Nanobody mutations at the surface of a sulfur carrier protein

The target is the molybdopterin synthase sulfur carrier subunit from Alphaproteobacteria: MKLVYFASVREAIGLSSEEFDVPQDACTVGDLVVRISARSEDHARALHDLPRLRFALDQNMATADTPLLGAQELAIFPPVTGG

The starting binder is a nanobody of 125 residues: QLQLQESGPGLVKPSETLSLTCTVSGGSVNDIYAENGWIRQPPGKGLEWIGHIYFLGFTDYNPSLENRVTISVDTSKNQFSLKLSSVTAADTAVYYCARIEFDVDSPDNNISDYRGQGTLVTVSS

Here is the predicted structure of the unmutated complex.
Amino acid sequence: MKLVYFASVREAIGLSSEEFDVPQDACTVGDLVVRISARSEDHARALHDLPRLRFALDQNMATADTPLLGAQELAIFPPVTGG
Amino acid sequence: QLQLQESGPGLVKPSETLSLTCTVSGGSVNDIYAENGWIRQPPGKGLEWIGHIYFLGFTDYNPSLENRVTISVDTSKNQFSLKLSSVTAADTAVYYCARIEFDVDSPDNNISDYRGQGTLVTVSS
């Protein structure tokens, strides 16, 4: 699965995108993000507060409870500020 | 080759709205693997990030400005814009539009940074 990071998430991780092998026991976006956060200290700091993050699967808005269901891309970005 | 060009008035009266436009050429303003935004540099000071617009129109603004800032996209003109309301003399600065592009298919995870030439906006009576 391709991971794409935007805004402050991208800055904190230091990557705009990366490939990640989805574990067989990861069923939801939240399950996957917990595994992604273990890749490095930068990933852990960027992804530690799951309720504050926004997600999209294959360019459709998702939540931590959304099933992965063979999606090809997960976008992770910060909450909306301002507005 | 991608280029960014700022346009808009160089003089704005206090309490009015500063309005700038950035025209993108050599690329698409609504590219999902890009972030478009604004930075400014007040005279004799460092660069200050104003905000970005990215993926599906999401925005991220500098908390110190967020109550006065709107960044938007006009895909028909391949432009993005800045509106900063209720300006004071403290908003006098050189304003730059900026863009970050991701190469999501590159094994090197390359990022390309672009910045316009900058435009001076003076807030004065």

The site centres on target strands bearing V4, F6, A56, E73, A75 and F77. Around them lie R10 in a helix, a stretch from L15 to S17, loop residues A7, Q59 and M61, and the C-terminal tail from P79 to G83. Numbering is sequential along each chain and follows no antibody scheme. All structures and changes in binding here are computed, not measured. Each mutant is made from the running best, initially the starting binder, and compared with it.

What does I100W do in CDR3, where the isoleucine only grazes target R10?

It is predicted to diminish binding, so the start remains the running best. The mutant cannot be placed reliably on the target; tryptophan may be too bulky for this spot.

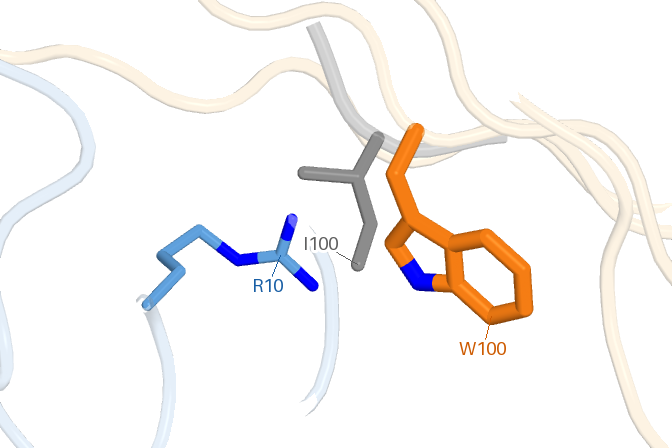
I100W beside target R10, with the old side chain gray, the new one orange and target residues blue. Only one of the repeated predictions is pictured each time, with dashes for its possible hydrogen bonds; some don't hold up in repeat predictions, and the text doesn't count them.

Binder F58 rests on target M61, F77 and V80, while binder N109 touches target L15 and hydrogen-bonds to S16 and S17. How does F58G+N109D fare?

Predicted binding is far weaker, with no dependable pose, and the pair is dropped. Glycine would uncover a hydrophobic patch, and aspartate lacks the amide that donates hydrogen bonds, so either could be responsible.

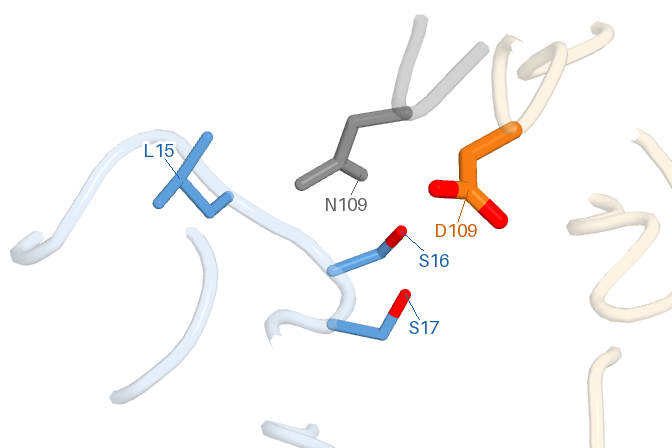
N109D near target L15, S16 and S17, with the mutant overlaid on the earlier pose.

What if N109G alone removes the side chain that meets target L15, S16 and S17?

This is predicted to boost binding, and G109 is carried forward. The backbones of binder G109 and N110 now hydrogen-bond to target S16, although binder V104 loses its packing on target S17 and binder D105 its salt bridge to target K2. Glycine probably lets the CDR3 backbone approach closely enough to repay those losses.

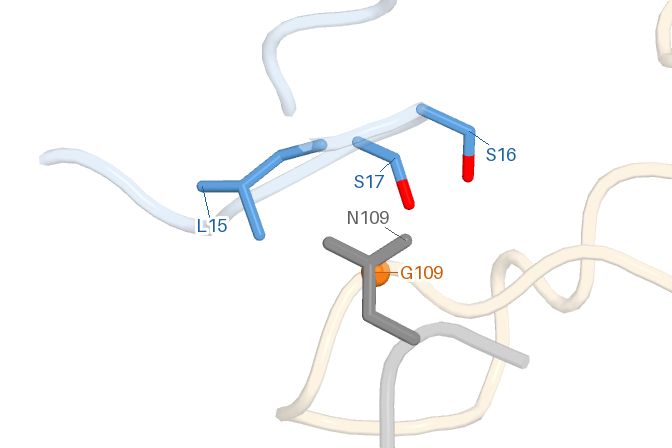
N109G alongside target L15, S16 and S17.

Binder Y54 lies against target F6, A7 and F77, binder L56 skims target Q59 and M61, and binder F102 covers target V4, F6, R10 and S16. What follows from Y54F+L56D+F102Y?

Much weaker binding is predicted, and the running best stands. No reliable complex shows why, though the added polarity at binder positions 56 and 102 may suit this hydrophobic face poorly.

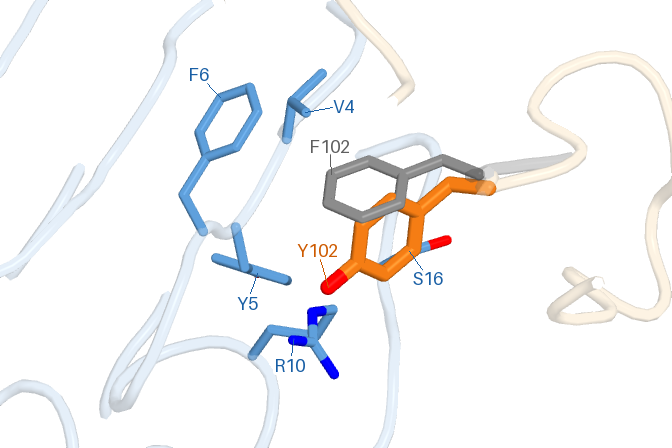
F102Y among target V4, F6, R10 and S16, superimposed on the earlier pose.

Binder E35 touches target F6, hydrogen-bonds to the A7 backbone and forms a salt bridge with R10; the backbone of binder Y61 bonds to target T81. What does E35L+Y61S do?

It is predicted to diminish binding sharply and is set aside, its placement uncertain. Leucine can make neither of glutamate's polar interactions, whereas serine could keep a backbone bond, making E35L the likelier cause.

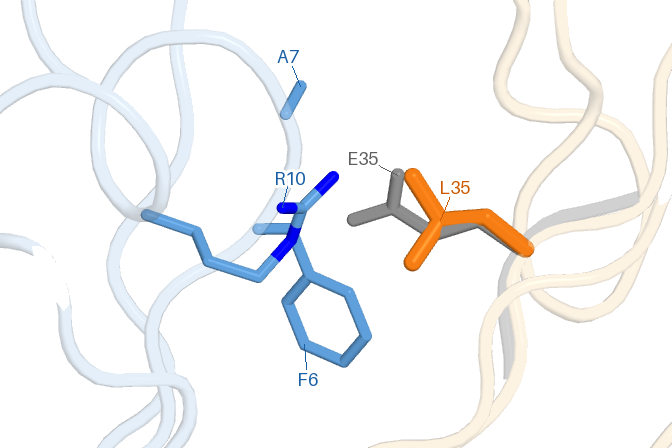
E35L with target F6, A7 and R10, overlaid on the earlier pose.

In CDR1, Y33 lies on target V4 and E73 and hydrogen-bonds to the latter. How does Y33I compare?

Predicted binding is far weaker, so tyrosine stays. No trustworthy pose emerges, but the shorter isoleucine has neither ring nor hydroxyl and probably sacrifices both packing and the hydrogen bond.

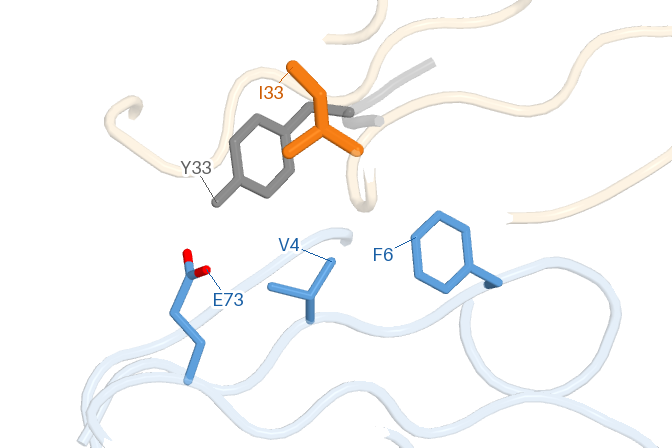
Y33I near target V4, F6 and E73.

Binder G109 bonds to target S16 through its backbone. What is the effect of G109M?

The mutation is predicted to diminish binding, and glycine is retained. Methionine finds no lasting contact with the target. Since glycine also outdoes asparagine, backbone freedom seems more useful here than a side chain.

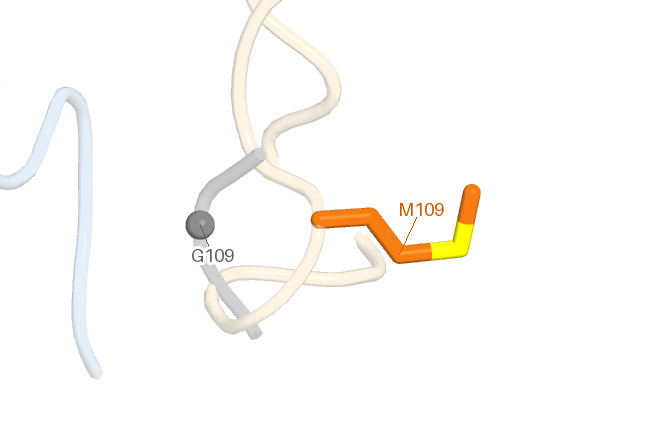
G109M with the old binder overlaid on the new pose and no target residue near enough to draw.

Binder F55 nestles among target F6, A56, Q59, A75 and F77, next to binder F58 on target M61, F77 and V80. What happens with F55M+F58W?

Predicted binding falls steeply, and both phenylalanines stay. The bound arrangement is unresolved. Both replacements are hydrophobic, which suggests that shape matters at one or both positions.

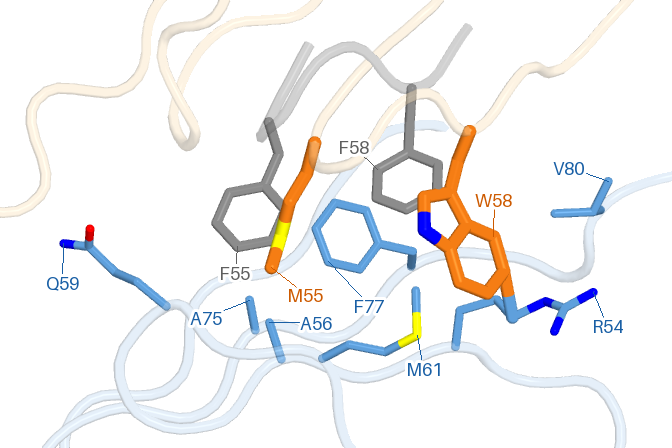
F55M+F58W amid target A56, Q59, M61, A75, F77 and V80.

Binder D60 now only brushes target A7 and T81, while binder F102 sits on target V4, F6, R10 and S16. What about D60E+F102Y?

The pair is predicted to diminish binding greatly and is discarded. Without a credible pose the cause is unclear; F102Y is again a suspect, but again has company.

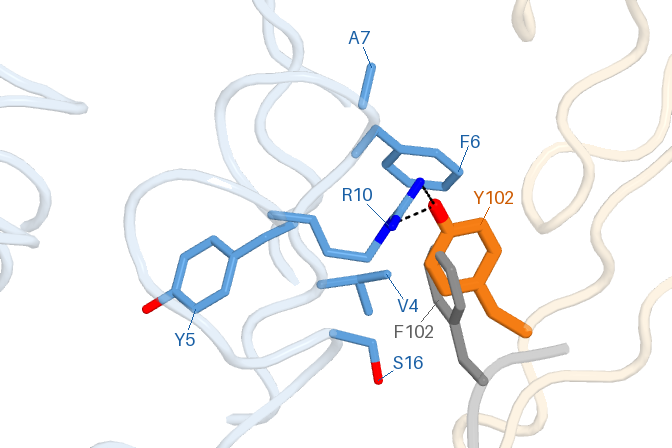
F102Y beside target V4, F6, A7, R10 and S16.

Binder I32 leans on target Q59, and binder T59 scarcely reaches target V80 and T81. What does I32L+T59W bring?

Predicted binding is far stronger, and both mutations enter the running best. L32 keeps the contact with target Q59. W59 lies along target T81, G82 and G83, pairing its backbone with those of T81 and G82. A broad ring suits the exposed backbone of a glycine-rich tail, so tryptophan may contribute to the gain, though neither mutation is tested alone.

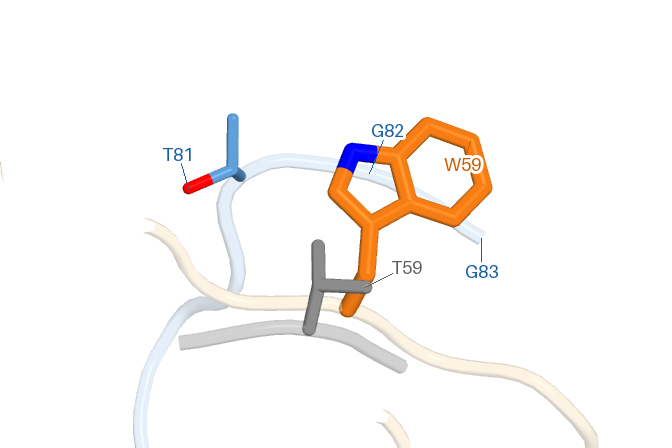
T59W with target T81, G82 and G83.

Binder F58 now contacts target M61, F77, V80 and G83, binder W59 holds the tail, and binder I100 meets target R10. How does F58Y+W59S+I100W do?

It is predicted to diminish binding severely and is not kept. Its pose is uncertain. I100W was already unfavorable alone, and losing the ring at position 59 may add to the cost.

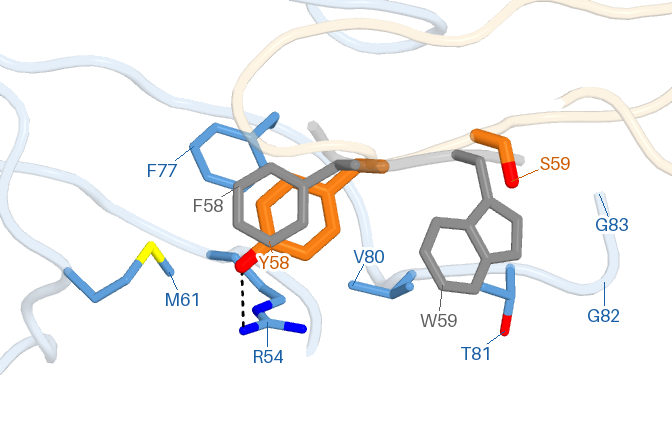
F58Y+W59S near target M61, F77 and V80 to G83.

What comes of Y33F+G57E, given that binder Y33 touches target V4 and bonds to E73, and binder G57 grazes target G83?

Predicted binding is much weaker, leaving the running best unchanged. No firm placement is found. Phenylalanine cannot hydrogen-bond to target E73, and glutamate may strain or crowd CDR2, but these effects cannot be separated.

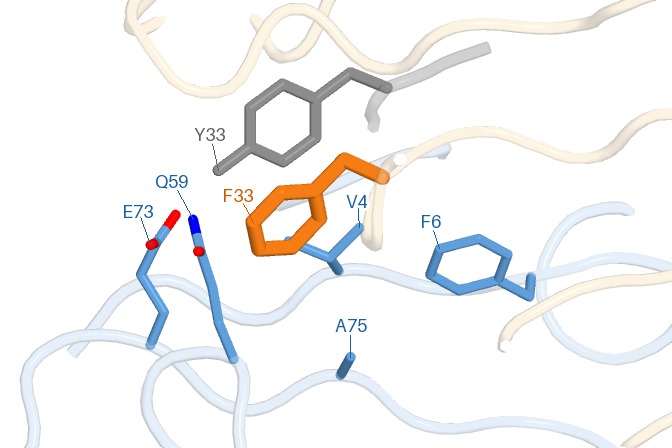
Y33F among target V4, F6, Q59, E73 and A75.

Y33F+F55D pairs that same change with one at binder F55, which rests on target F6, A56, A75 and F77. What is the result?

A large loss of binding is predicted, with no reliable pose, and neither mutation is kept. Besides the missing hydroxyl at position 33, burying a charged aspartate among hydrophobic residues is probably costly.

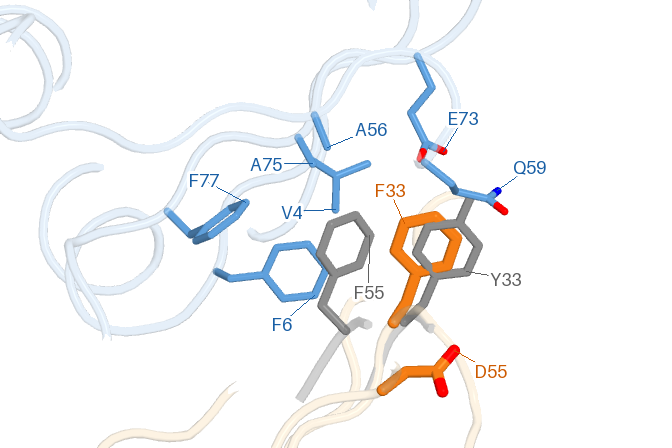
Y33F+F55D with target V4, F6, A56, E73, A75 and F77, overlaid on the earlier pose.

Binder D60 hydrogen-bonds to target T81, binder D103 skims target S16 and S17, and binder D108 skims target L15. How does D60R+D103E+D108T fare?

Predicted binding is far weaker, and the running best holds. The mutant has no convincing pose. Swapping a short hydrogen-bond acceptor for a long cation at position 60 is a plausible cause, though the CDR3 changes may contribute.

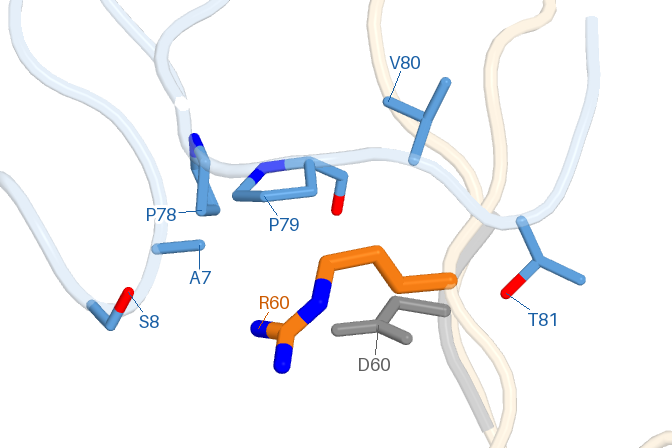
D60R near target A7, S8 and P78 to T81.

Binder L32 touches target Q59, binder F102 spans target V4, Y5, F6, R10 and S16, and binder G109 bonds to that same serine. What does L32R+F102Y+G109N do?

It is predicted to diminish binding greatly and is dropped. R32 still meets target Q59. Y102 gains hydrogen bonds to target A7 and R10 but leaves V4 and Y5. N109 recovers its starting contacts, as do binder V104 and D105, while binder N110 loses its bond to target S16. The added polar contacts apparently fail to make up for the lost packing and backbone bonds.

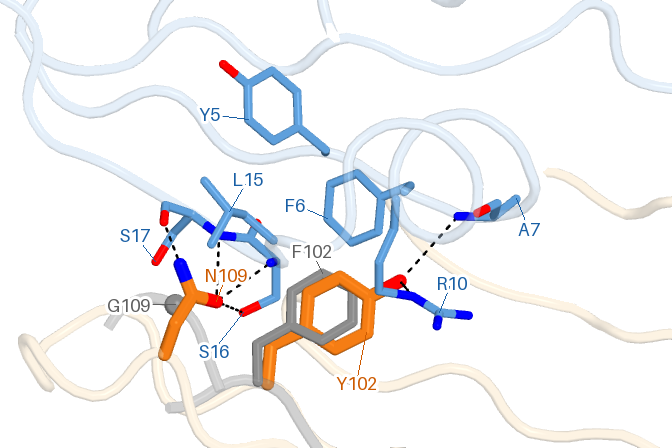
F102Y+G109N with target F6, A7, R10 and L15 to S17.

Binder W59 lines the target's tail, binder G109 bonds to target S16, and binder I111 brushes target R10 and S16. What happens with W59T+G109N+I111V?

Predicted binding is much weaker, so nothing is carried forward. T59 merely grazes target V80, V111 grazes target S16, and N109 again restores the starting CDR3 contacts at the expense of the backbone bonds. Giving up both the tail and the close approach to S16 likely explains the drop.

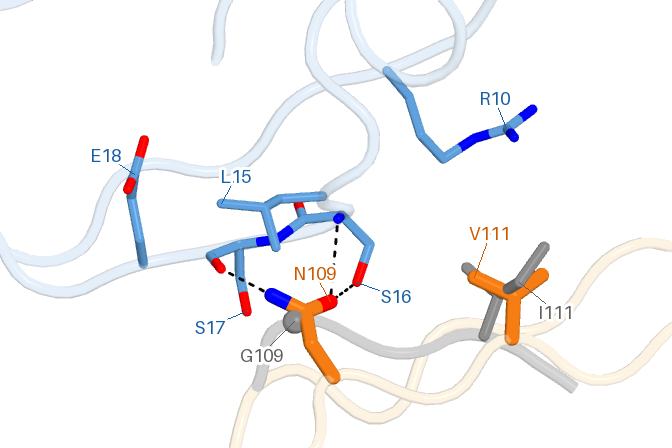
G109N+I111V beside target R10 and L15 to E18.

Binder W59 covers target T81 to G83, binder D60 bonds to target T81, and binder V104 lightly touches target K2 and S17. How does W59Q+D60L+V104T compare?

This mutant is predicted to diminish binding sharply and is set aside. Binder Q59 hardly reaches the tail, L60 touches target T81 without a hydrogen bond, and T104 remains peripheral. Binder H52 also loses contact with target A7. A looser hold on the tail is the probable reason.

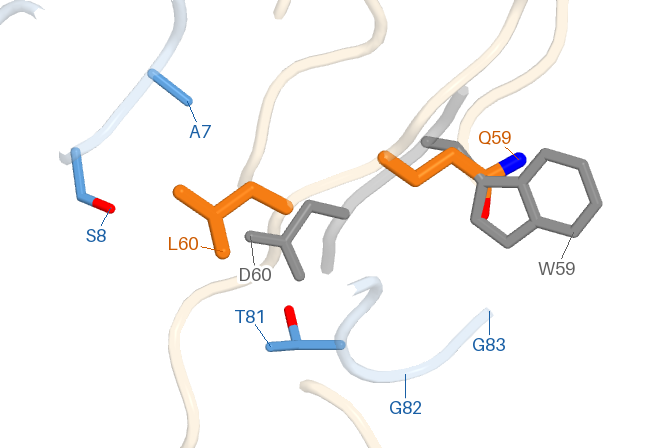
W59Q+D60L near target A7, S8 and T81 to G83.

With binder Y54 on target F6, A7, F77 and V80, binder V104 grazing target K2 and S17, and binder G109 bonded to target S16, what comes of Y54H+V104E+G109D?

Predicted binding is far weaker, and the mutant is not kept. No dependable pose results; histidine may be too polar for that patch, and aspartate may hinder the backbone approach to target S16.

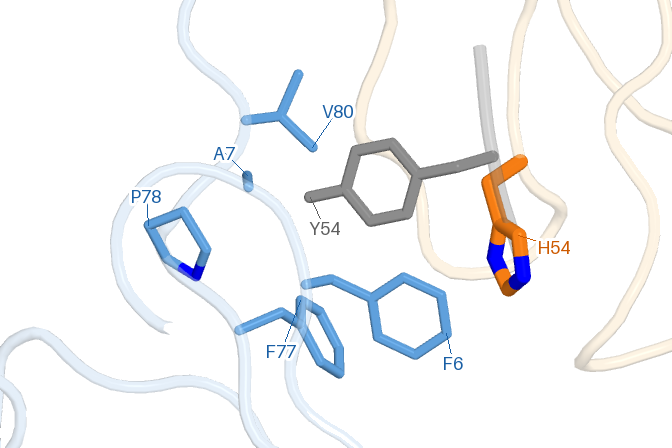
Y54H among target F6, A7, F77, P78 and V80.

Binder Y54 sits on target F6, A7, F77 and V80, the backbone of binder Y61 bonds to target T81, and binder I111 skims target R10 and S16. What does Y54F+Y61D+I111T do?

Predicted binding is stronger, and this becomes the running best. F54 keeps the same neighbours, D61 both presses against and hydrogen-bonds to target T81, and T111 stays marginal. Binder D60 gains contact with target V80. A closer fit to the tail may account for the gain, though no mutation is isolated. The result also suggests that Y54F is not the main problem in Y54F+L56D+F102Y.

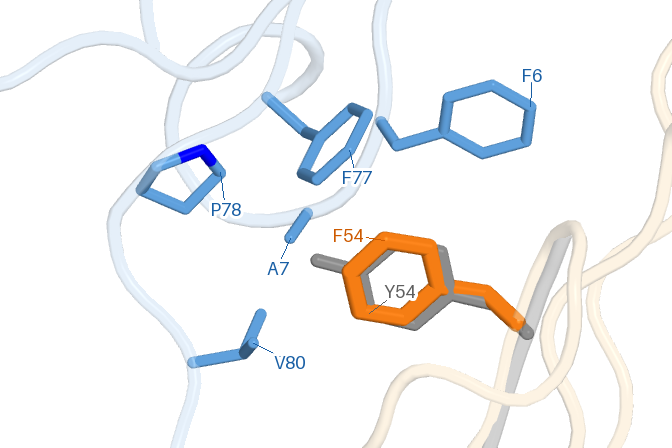
Y54F among target F6, A7, F77, P78 and V80.

The best design overall carries I32L+Y54F+T59W+Y61D+N109G+I111T, with a confidently modelled interface and far stronger predicted binding than the start: QLQLQESGPGLVKPSETLSLTCTVSGGSVNDLYAENGWIRQPPGKGLEWIGHIFFLGFWDDNPSLENRVTISVDTSKNQFSLKLSSVTAADTAVYYCARIEFDVDSPDGNTSDYRGQGTLVTVSS

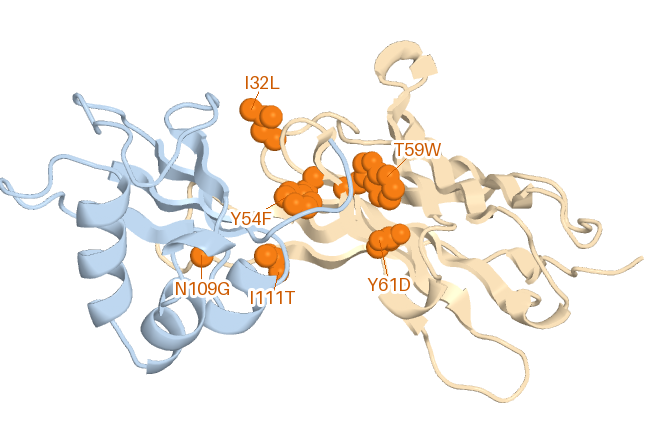
The whole final complex, with the target pale blue, the binder pale orange and side chains that differ from the start as orange spheres.

The predictions favor aromatic rings at binder positions 54, 55, 58 and 102, all phenylalanine in the best design, over the hydrophobic face around target F6 and F77. They favor matched polar partners at its edge: binder Y33 for target E73, and binder E35 for target R10 and the A7 backbone. Along the target's tail they favor tryptophan at binder position 59, with aspartates at 60 and 61, and beside target S16 they favor glycine at binder position 109.

Single mutations argue against isoleucine at binder position 33, tryptophan at 100, and asparagine or methionine at 109. Combined mutations suggest, less certainly, avoiding polar groups on the hydrophobic face, reshaped rings at 55 and 58, loss of the acid at 35 or 60, and smaller side chains at 59.